# Mutating an antibody Fv against a YdaS family helix-turn-helix protein

An arginine on one of the target's loops was the most distinctive residue of this site, held in the starting model by two antibody glutamates and a tyrosine. The target was a YdaS family helix-turn-helix protein from Terasakiella, possibly just one domain of it. All structures and outcomes here came from computer prediction, and none was measured.

Target sequence: MNDHLKEQAQQALKKALEPRGMKAAVSRAVGITIAAVSKWPVCPDEHVATVENVTGVSRQVLRPDLAEIFGKPPSAAE

Starting Fv: VH: EVKLEESGGGLVQPGGSMKLSCAASGFTFSKHIMDWVRQSPEKGLEWVAEIINEKSPAAIHYAESVKGRFTVSRDDSKSSVYLQMNSLRAEDTGIYYCSGPGFEYWGQGTLVTVSA VL: QVVLTQSPGIMSASPGEKVTITCSASSSIDEVYWFQQKPGTSPKLWIYSTSNLESGVPARFRGSGSGTSYSLTISRMEAEDAATYYCQQIGSLPITFGGGTKLEIK

The two are predicted to dock like this:
Amino acid sequence: MNDHLKEQAQQALKKALEPRGMKAAVSRAVGITIAAVSKWPVCPDEHVATVENVTGVSRQVLRPDLAEIFGKPPSAAE
Amino acid sequence: EVKLEESGGGLVQPGGSMKLSCAASGFTFSKHIMDWVRQSPEKGLEWVAEIINEKSPAAIHYAESVKGRFTVSRDDSKSSVYLQMNSLRAEDTGIYYCSGPGFEYWGQGTLVTVSA
Amino acid sequence: QVVLTQSPGIMSASPGEKVTITCSASSSIDEVYWFQQKPGTSPKLWIYSTSNLESGVPARFRGSGSGTSYSLTISRMEAEDAATYYCQQIGSLPITFGGGTKLEIK
Repeated sequence: MNDHLKEQAQQALKKALEPRGMKAAVSRAVGITIAAVSKWPVCPDEHVATVENVTGVSRQVLRPDLAEIFGKPPSAAE
Repeated sequence: EVKLEESGGGLVQPGGSMKLSCAASGFTFSKHIMDWVRQSPEKGLEWVAEIINEKSPAAIHYAESVKGRFTVSRDDSKSSVYLQMNSLRAEDTGIYYCSGPGFEYWGQGTLVTVSA
Repeated sequence: QVVLTQSPGIMSASPGEKVTITCSASSSIDEVYWFQQKPGTSPKLWIYSTSNLESGVPARFRGSGSGTSYSLTISRMEAEDAATYYCQQIGSLPITFGGGTKLEIK
């Protein structure tokens, strides 16, 4: 992952977790502590779907470095 | 100035239904977590439901005591959150507050009385 | 479920007296919130994430703790501090509140 994509992923996670209580909501859904979520430099590969579902921020936005693997966000994703 | 205003409370018989509304203003509603909390002399403050978004079941949660009977929803275009309450019981009696973002602000509450 | 037990349930304090209200969790949690409620009004967020004062909260208030033991402290009681205080945890579902501590002025 190049430095530009890494910085994009870092800023995307920061914005996704910015709303008050969102770190706690993500921590509950993932099953880890709020402190552990707070330490994430980027959204972890294994949690991208969960974070998308909780926050409403798409996986392509959370991990632009993986965007080719994800393709376009499904408009009817469940 | 953030403002939350609950409405729709009143007197209802056991087994009845009621829908509460909460109108929000003063913040960008669509990005924020909203919760329903009720208060009674017997149980104090009791969390009821939380909604982050309607895109996933992972973003909507209920207290065990109301699961299957209550449905929380939101309409971001109207900056509003709703609580549909079915199969009401006497123990559901209380003041219902809308709270958010993340419990930062609380409305004035709307009284729900479940009594024969 | 995480049960929050507040102690004491009711207390009185004289002006200028130091007040400590405790919130004990049945299992370890990351943080607590504190709310102040006066009769006939809604709860107000007072302290968030254990130790951060909400805007407009007097500096005489302090939140502290970790794990299963948390507290709200008032360094010097004022008459306006008479209220019921509730702790809350949001790190585990269901979200839970303590039973409240009613603080009265002597």

Numbering ran sequentially along each chain, with no antibody numbering scheme. Residues marked heavy or light belonged to the antibody.

The arginine was target R20, which formed salt bridges with heavy E104 and light E54 and lay against light Y48. A second arginine, target R28, paired with heavy E50 and met CDR-L3. Heavy I33 and heavy I52 shared target M22, while light D30 and light E31 reached target I34. Each variant was compared with the parent, meaning the best design up to that point.

## The M22 patch and the I34 backbone

Heavy I33E was predicted to impair binding severely. The CDR-H1 isoleucine had rested against target G21 and M22, and with glutamate the complex could no longer be modelled with confidence. That left no new contacts to read, but a carboxylate was probably costly to bury against a methionine, which offered nothing to balance the charge.

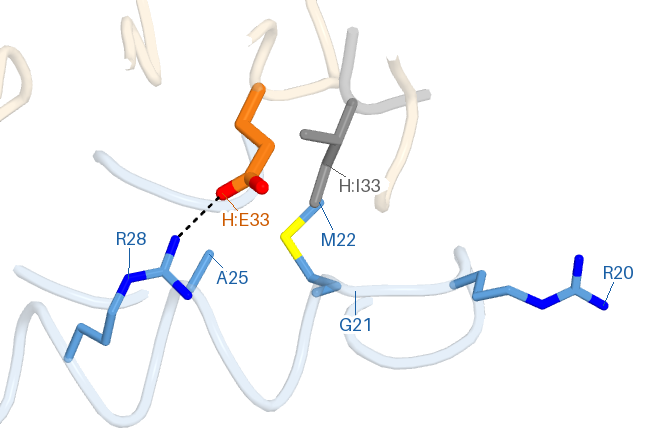
Heavy I33E is shown near target R20, G21, M22, A25 and R28, with the old side chain in gray, the new one in orange and target residues in blue. The close-ups each come from a single predicted structure, whose polar contacts are dashed; only those that persist from model to model count as bonds in the text.

With light D30I, predicted affinity was far lower. The CDR-L1 aspartate had touched target T33 and I34 and hydrogen-bonded to the backbone of I34 and A35, at the start of a helix. Isoleucine gave no reliable binding geometry. Backbone NH groups in a helix's first turn lack partners within the helix, so the likely problem was replacing their acceptor with plain hydrocarbon.

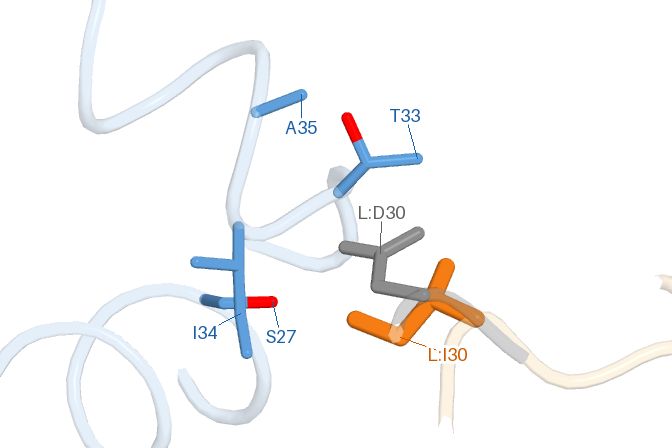
Light D30I is shown with target S27, T33, I34 and A35.

## Heavy loops around P19 and R20

Heavy K31Q left predicted affinity essentially unchanged. Lysine and glutamine both only grazed target P19 and M22, so this CDR-H1 charge seemed to matter little. Nearby, heavy K55 gained a hydrogen bond to the backbone of target G56, while heavy N53 lost its bond to the backbone of target N53. The parent was kept.

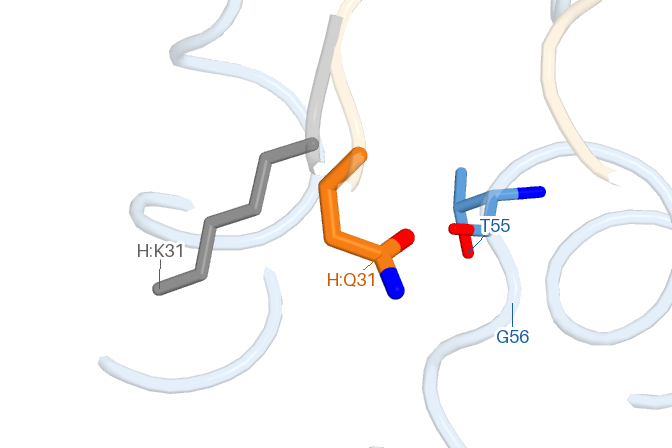
Heavy K31Q is shown with target T55 and G56.

Heavy P101V was predicted to improve binding, and this variant became the parent. The CDR-H3 residue made only glancing contact with target R20, whether proline or valine. The gains appeared elsewhere: light L45, in the framework, now packed against R20, and heavy K55 bonded to the target G56 backbone.

Removing the proline ring may have let the loop and its neighbors settle better around the arginine. The heavy K55 bond alone was an unconvincing explanation, since it had also appeared with heavy K31Q, without a net benefit.

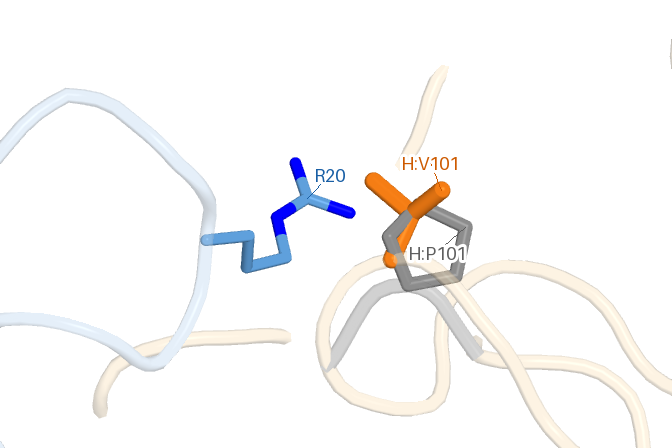
Heavy P101V is shown beside target R20.

## The light-chain loops and the CDR-H2 rim

Predicted affinity was lower for light D30N. In the current parent, the aspartate contacted target T33 and I34 and kept a hydrogen bond to the I34 backbone. Asparagine lost that bond and only brushed the two residues, and light E31 also lost its packing on I34. Because asparagine is nearly the same size as aspartate, the result pointed to the negative charge, which suits the partially positive start of a helix.

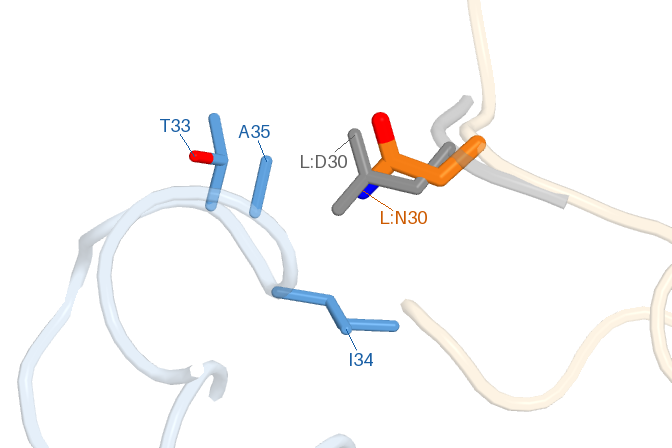
Light D30N is shown with target T33, I34 and A35.

Light I90N also lowered predicted affinity. The CDR-L3 isoleucine had packed against target A24 and made a backbone hydrogen bond with target R28. Asparagine kept the bond, which did not require a particular side chain, but gave up the A24 contact. A small nonpolar contact with an alanine methyl group therefore seemed worth keeping.

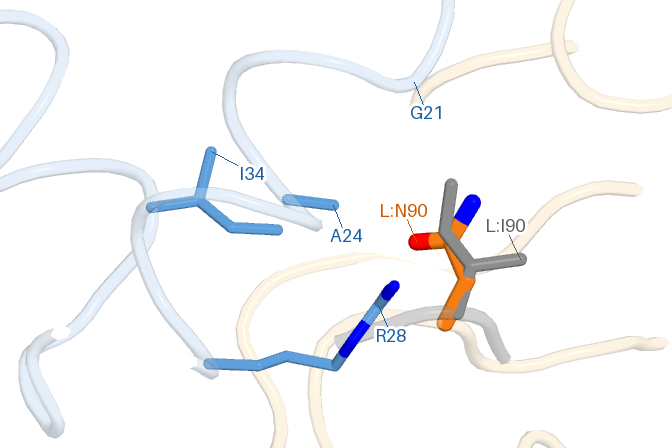
Light I90N is shown with target G21, A24, R28 and I34.

The mutation heavy S56R was predicted to impair binding. Serine in CDR-H2 had sat against target N53. Arginine retained that contact and added packing and a salt bridge with target E52, but heavy K55 lost its bond to the target G56 backbone. An exposed salt bridge often gains little over contact with water, and this one may not have paid for disturbing the loop.

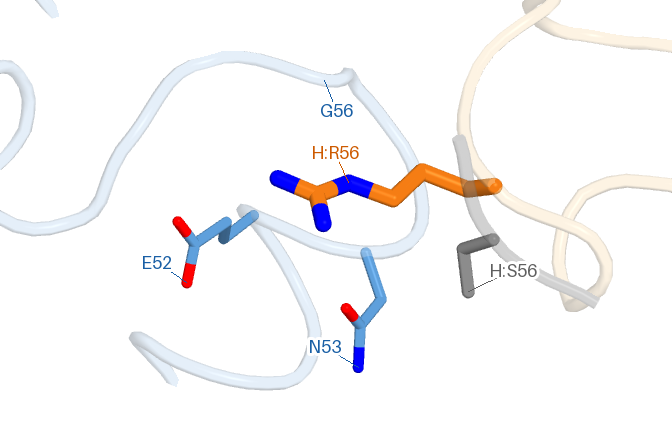
Heavy S56R is shown with target E52, N53 and G56.

Light Y33T made no appreciable difference to predicted affinity, and the parent stayed. The CDR-L1 tyrosine had been only marginally in reach of target R20 and G21, and threonine had no consistent contact with the target. Despite its size, the aromatic ring apparently contributed little across the interface.

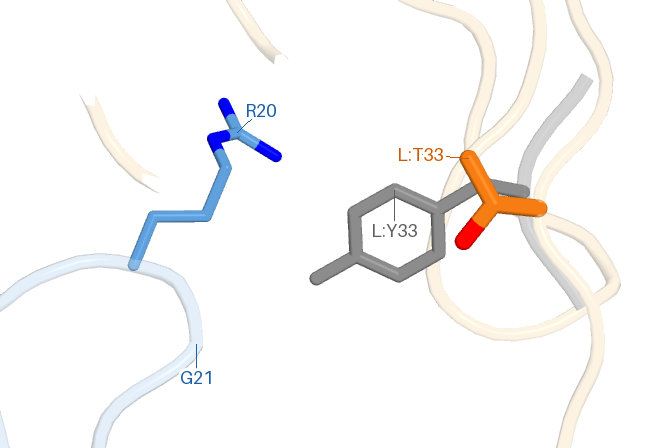
Light Y33T is shown with target R20 and G21.

For light D30E, predicted affinity was higher. Glutamate preserved the packing on target T33 and I34 and hydrogen-bonded to the backbone of both I34 and A35, whereas the parent's aspartate reached only that of I34. The starting design had made both bonds, so this restored a contact. The extra methylene plausibly helped the carboxylate reach the helix end while keeping the charge that isoleucine and asparagine lacked. Light D30E was carried forward alongside heavy P101V.

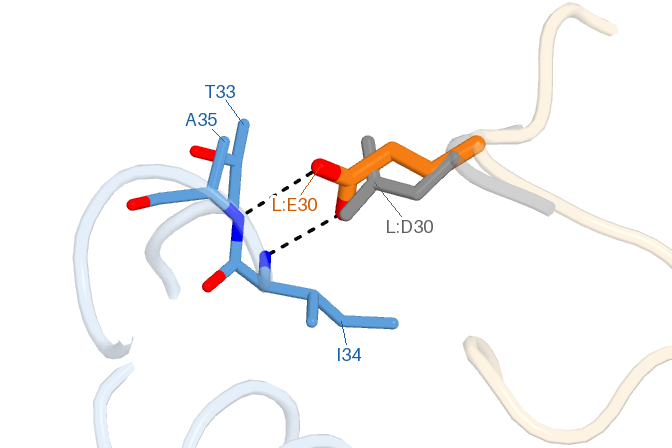
Light D30E is shown with target T33, I34 and A35.

## Packing against M22, I34 and R28

Heavy I52N sharply reduced predicted affinity. This CDR-H2 isoleucine had packed against target M22 and V54. Asparagine traded both contacts for a hydrogen bond to the V54 backbone, and heavy S56 gained one to the backbone of target N53. Meanwhile, heavy K55 lost its bond to target G56, and heavy E104 lost its packing on target R20. The new polar contacts apparently could not replace the burial of two hydrophobic side chains.

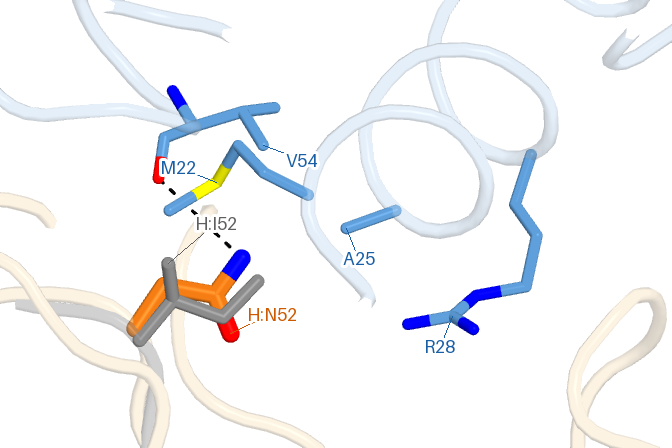
Heavy I52N is shown with target M22, A25, R28 and V54.

Light E30W was predicted to impair binding by a wide margin. Tryptophan lay against target I34 and A35, but the glutamate's two backbone hydrogen bonds and its target T33 contact were gone. Light E31 came off I34, and both heavy E104 and light L45 stopped packing on target R20, suggesting that the bulky ring had shifted the whole fit. As with isoleucine and asparagine, a side chain without a carboxylate served this helix end poorly in the model.

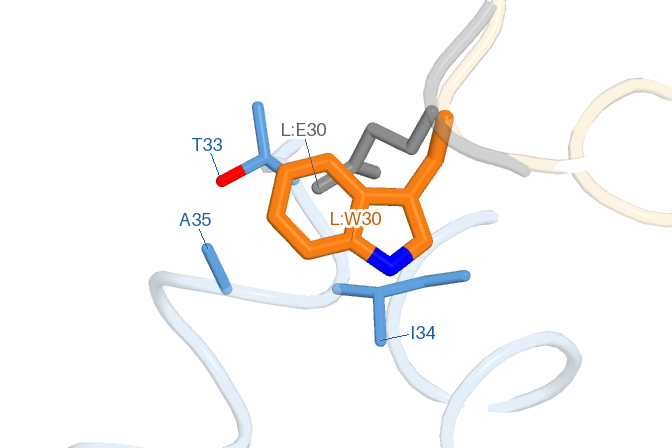
Light E30W is shown with target T33, I34 and A35.

With light L93I, predicted affinity held about level, so the parent was retained. Leucine and isoleucine both rested against target R28 from CDR-L3. An arginine offers a hydrocarbon stem and a flat face for packing, and either isomer seemed able to cover it.

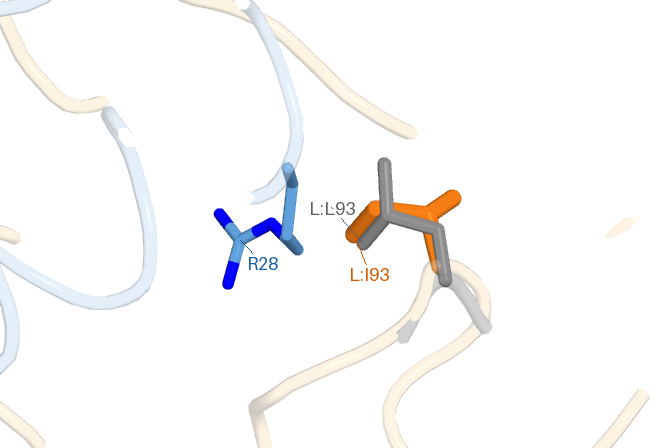
Light L93I is shown against target R28.

Heavy I33L was likewise neutral for predicted binding and was not adopted. Leucine kept the isoleucine's contacts with target G21 and M22. Set beside the large predicted loss with glutamate, this suggested that the position needed nonpolar character more than a particular branching pattern.

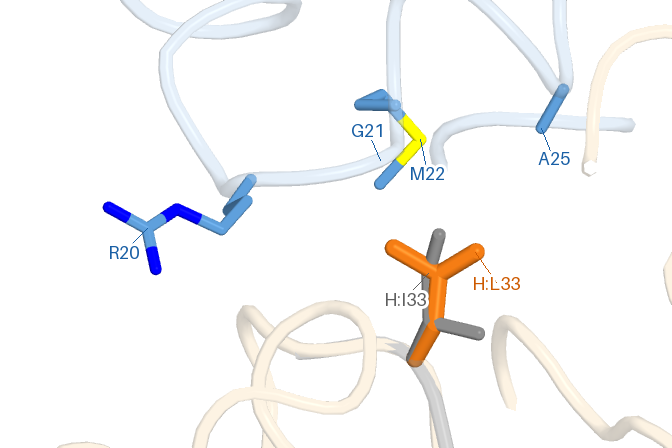
Heavy I33L is shown with target R20, G21, M22 and A25.

## CDR-H3 and CDR-L3 beside the arginines

Predicted affinity was much lower with heavy G102E. The CDR-H3 glycine had only skimmed target R20. Glutamate packed against R20 and G21 but formed no salt bridge, and R20 already had two acidic partners. The extra contact may have meant crowding, an unpaired charge or the loss of a backbone shape that needed glycine. The contacts did not distinguish among these.

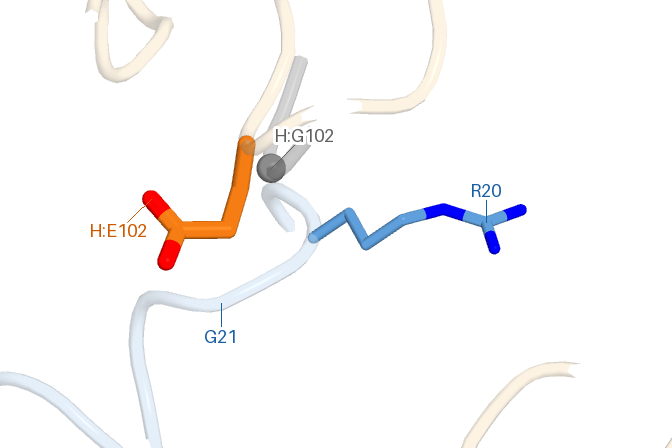
Heavy G102E is shown with target R20 and G21.

Light S92A had no clear effect on predicted binding and was not kept. Both serine and alanine sat at the fringe of target R28. The CDR-L3 hydroxyl had made no hydrogen bond to the target, so there was probably little to lose.

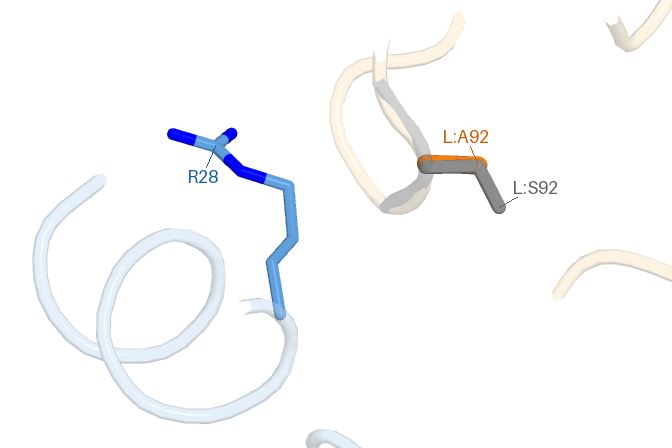
Light S92A is shown beside target R28.

Heavy G102D was predicted to impair binding heavily. Where glycine had made minimal contact, aspartate pressed against target R20 and G21, again without a salt bridge, and heavy E104 and light L45 lost their packing on R20. Shortening the acid thus offered no rescue. With only acidic replacements tested, the effects of charge and of losing glycine could not be separated.

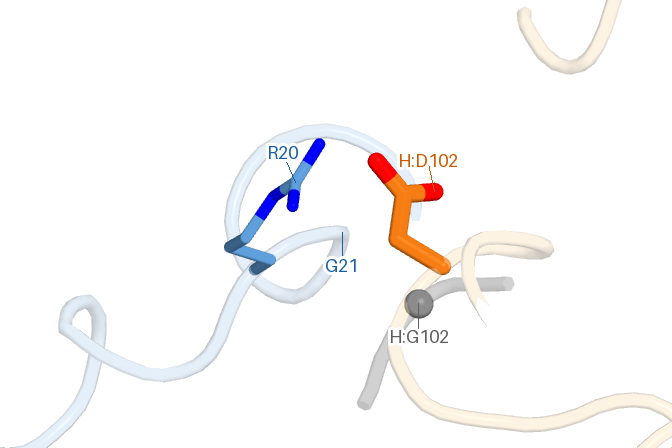
Heavy G102D is shown with target R20 and G21.

## The interface as a whole

The best design combined heavy P101V + light D30E. Its predicted affinity was higher than that of the starting Fv, and its interface was modelled with confidence.

Final Fv: VH: EVKLEESGGGLVQPGGSMKLSCAASGFTFSKHIMDWVRQSPEKGLEWVAEIINEKSPAAIHYAESVKGRFTVSRDDSKSSVYLQMNSLRAEDTGIYYCSGVGFEYWGQGTLVTVSA VL: QVVLTQSPGIMSASPGEKVTITCSASSSIEEVYWFQQKPGTSPKLWIYSTSNLESGVPARFRGSGSGTSYSLTISRMEAEDAATYYCQQIGSLPITFGGGTKLEIK

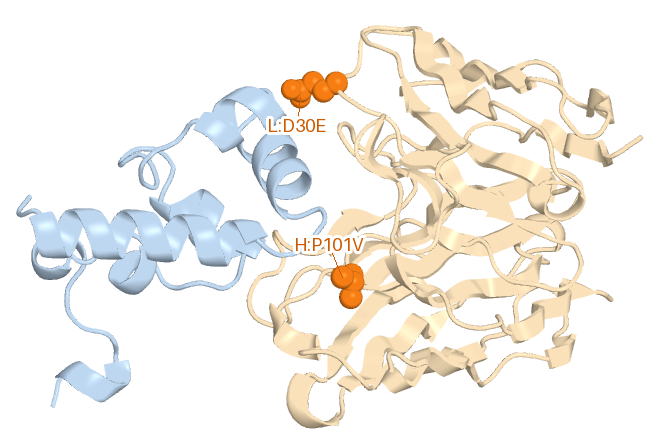
The final complex is shown with the target in pale blue, the Fv in pale orange and the side chains that differ from the start as orange spheres.

The predictions favored aliphatic side chains over the target's nonpolar surfaces: isoleucine or leucine at heavy 33 for G21 and M22, isoleucine at heavy 52 for M22 and V54, and isoleucine at light 90 for A24. At the helix start formed by target I34 and A35, they favored a carboxylate at light 30, with glutamate ahead of aspartate.

Both target arginines stayed paired with acids, R20 with heavy E104 and light E54, and R28 with heavy E50, although those acids were never varied. Around R20, the models preferred valine to proline at heavy 101 and glycine to either acid at heavy 102. Against R28, light 93 accepted leucine or isoleucine, and the peripheral heavy 31, light 33 and light 92 each tolerated the one replacement tried.

The changes the predictions disfavored were polar residues on the hydrophobic contacts, uncharged residues at light 30, extra acids crowded beside target R20, and an arginine at heavy 56 reaching for target E52.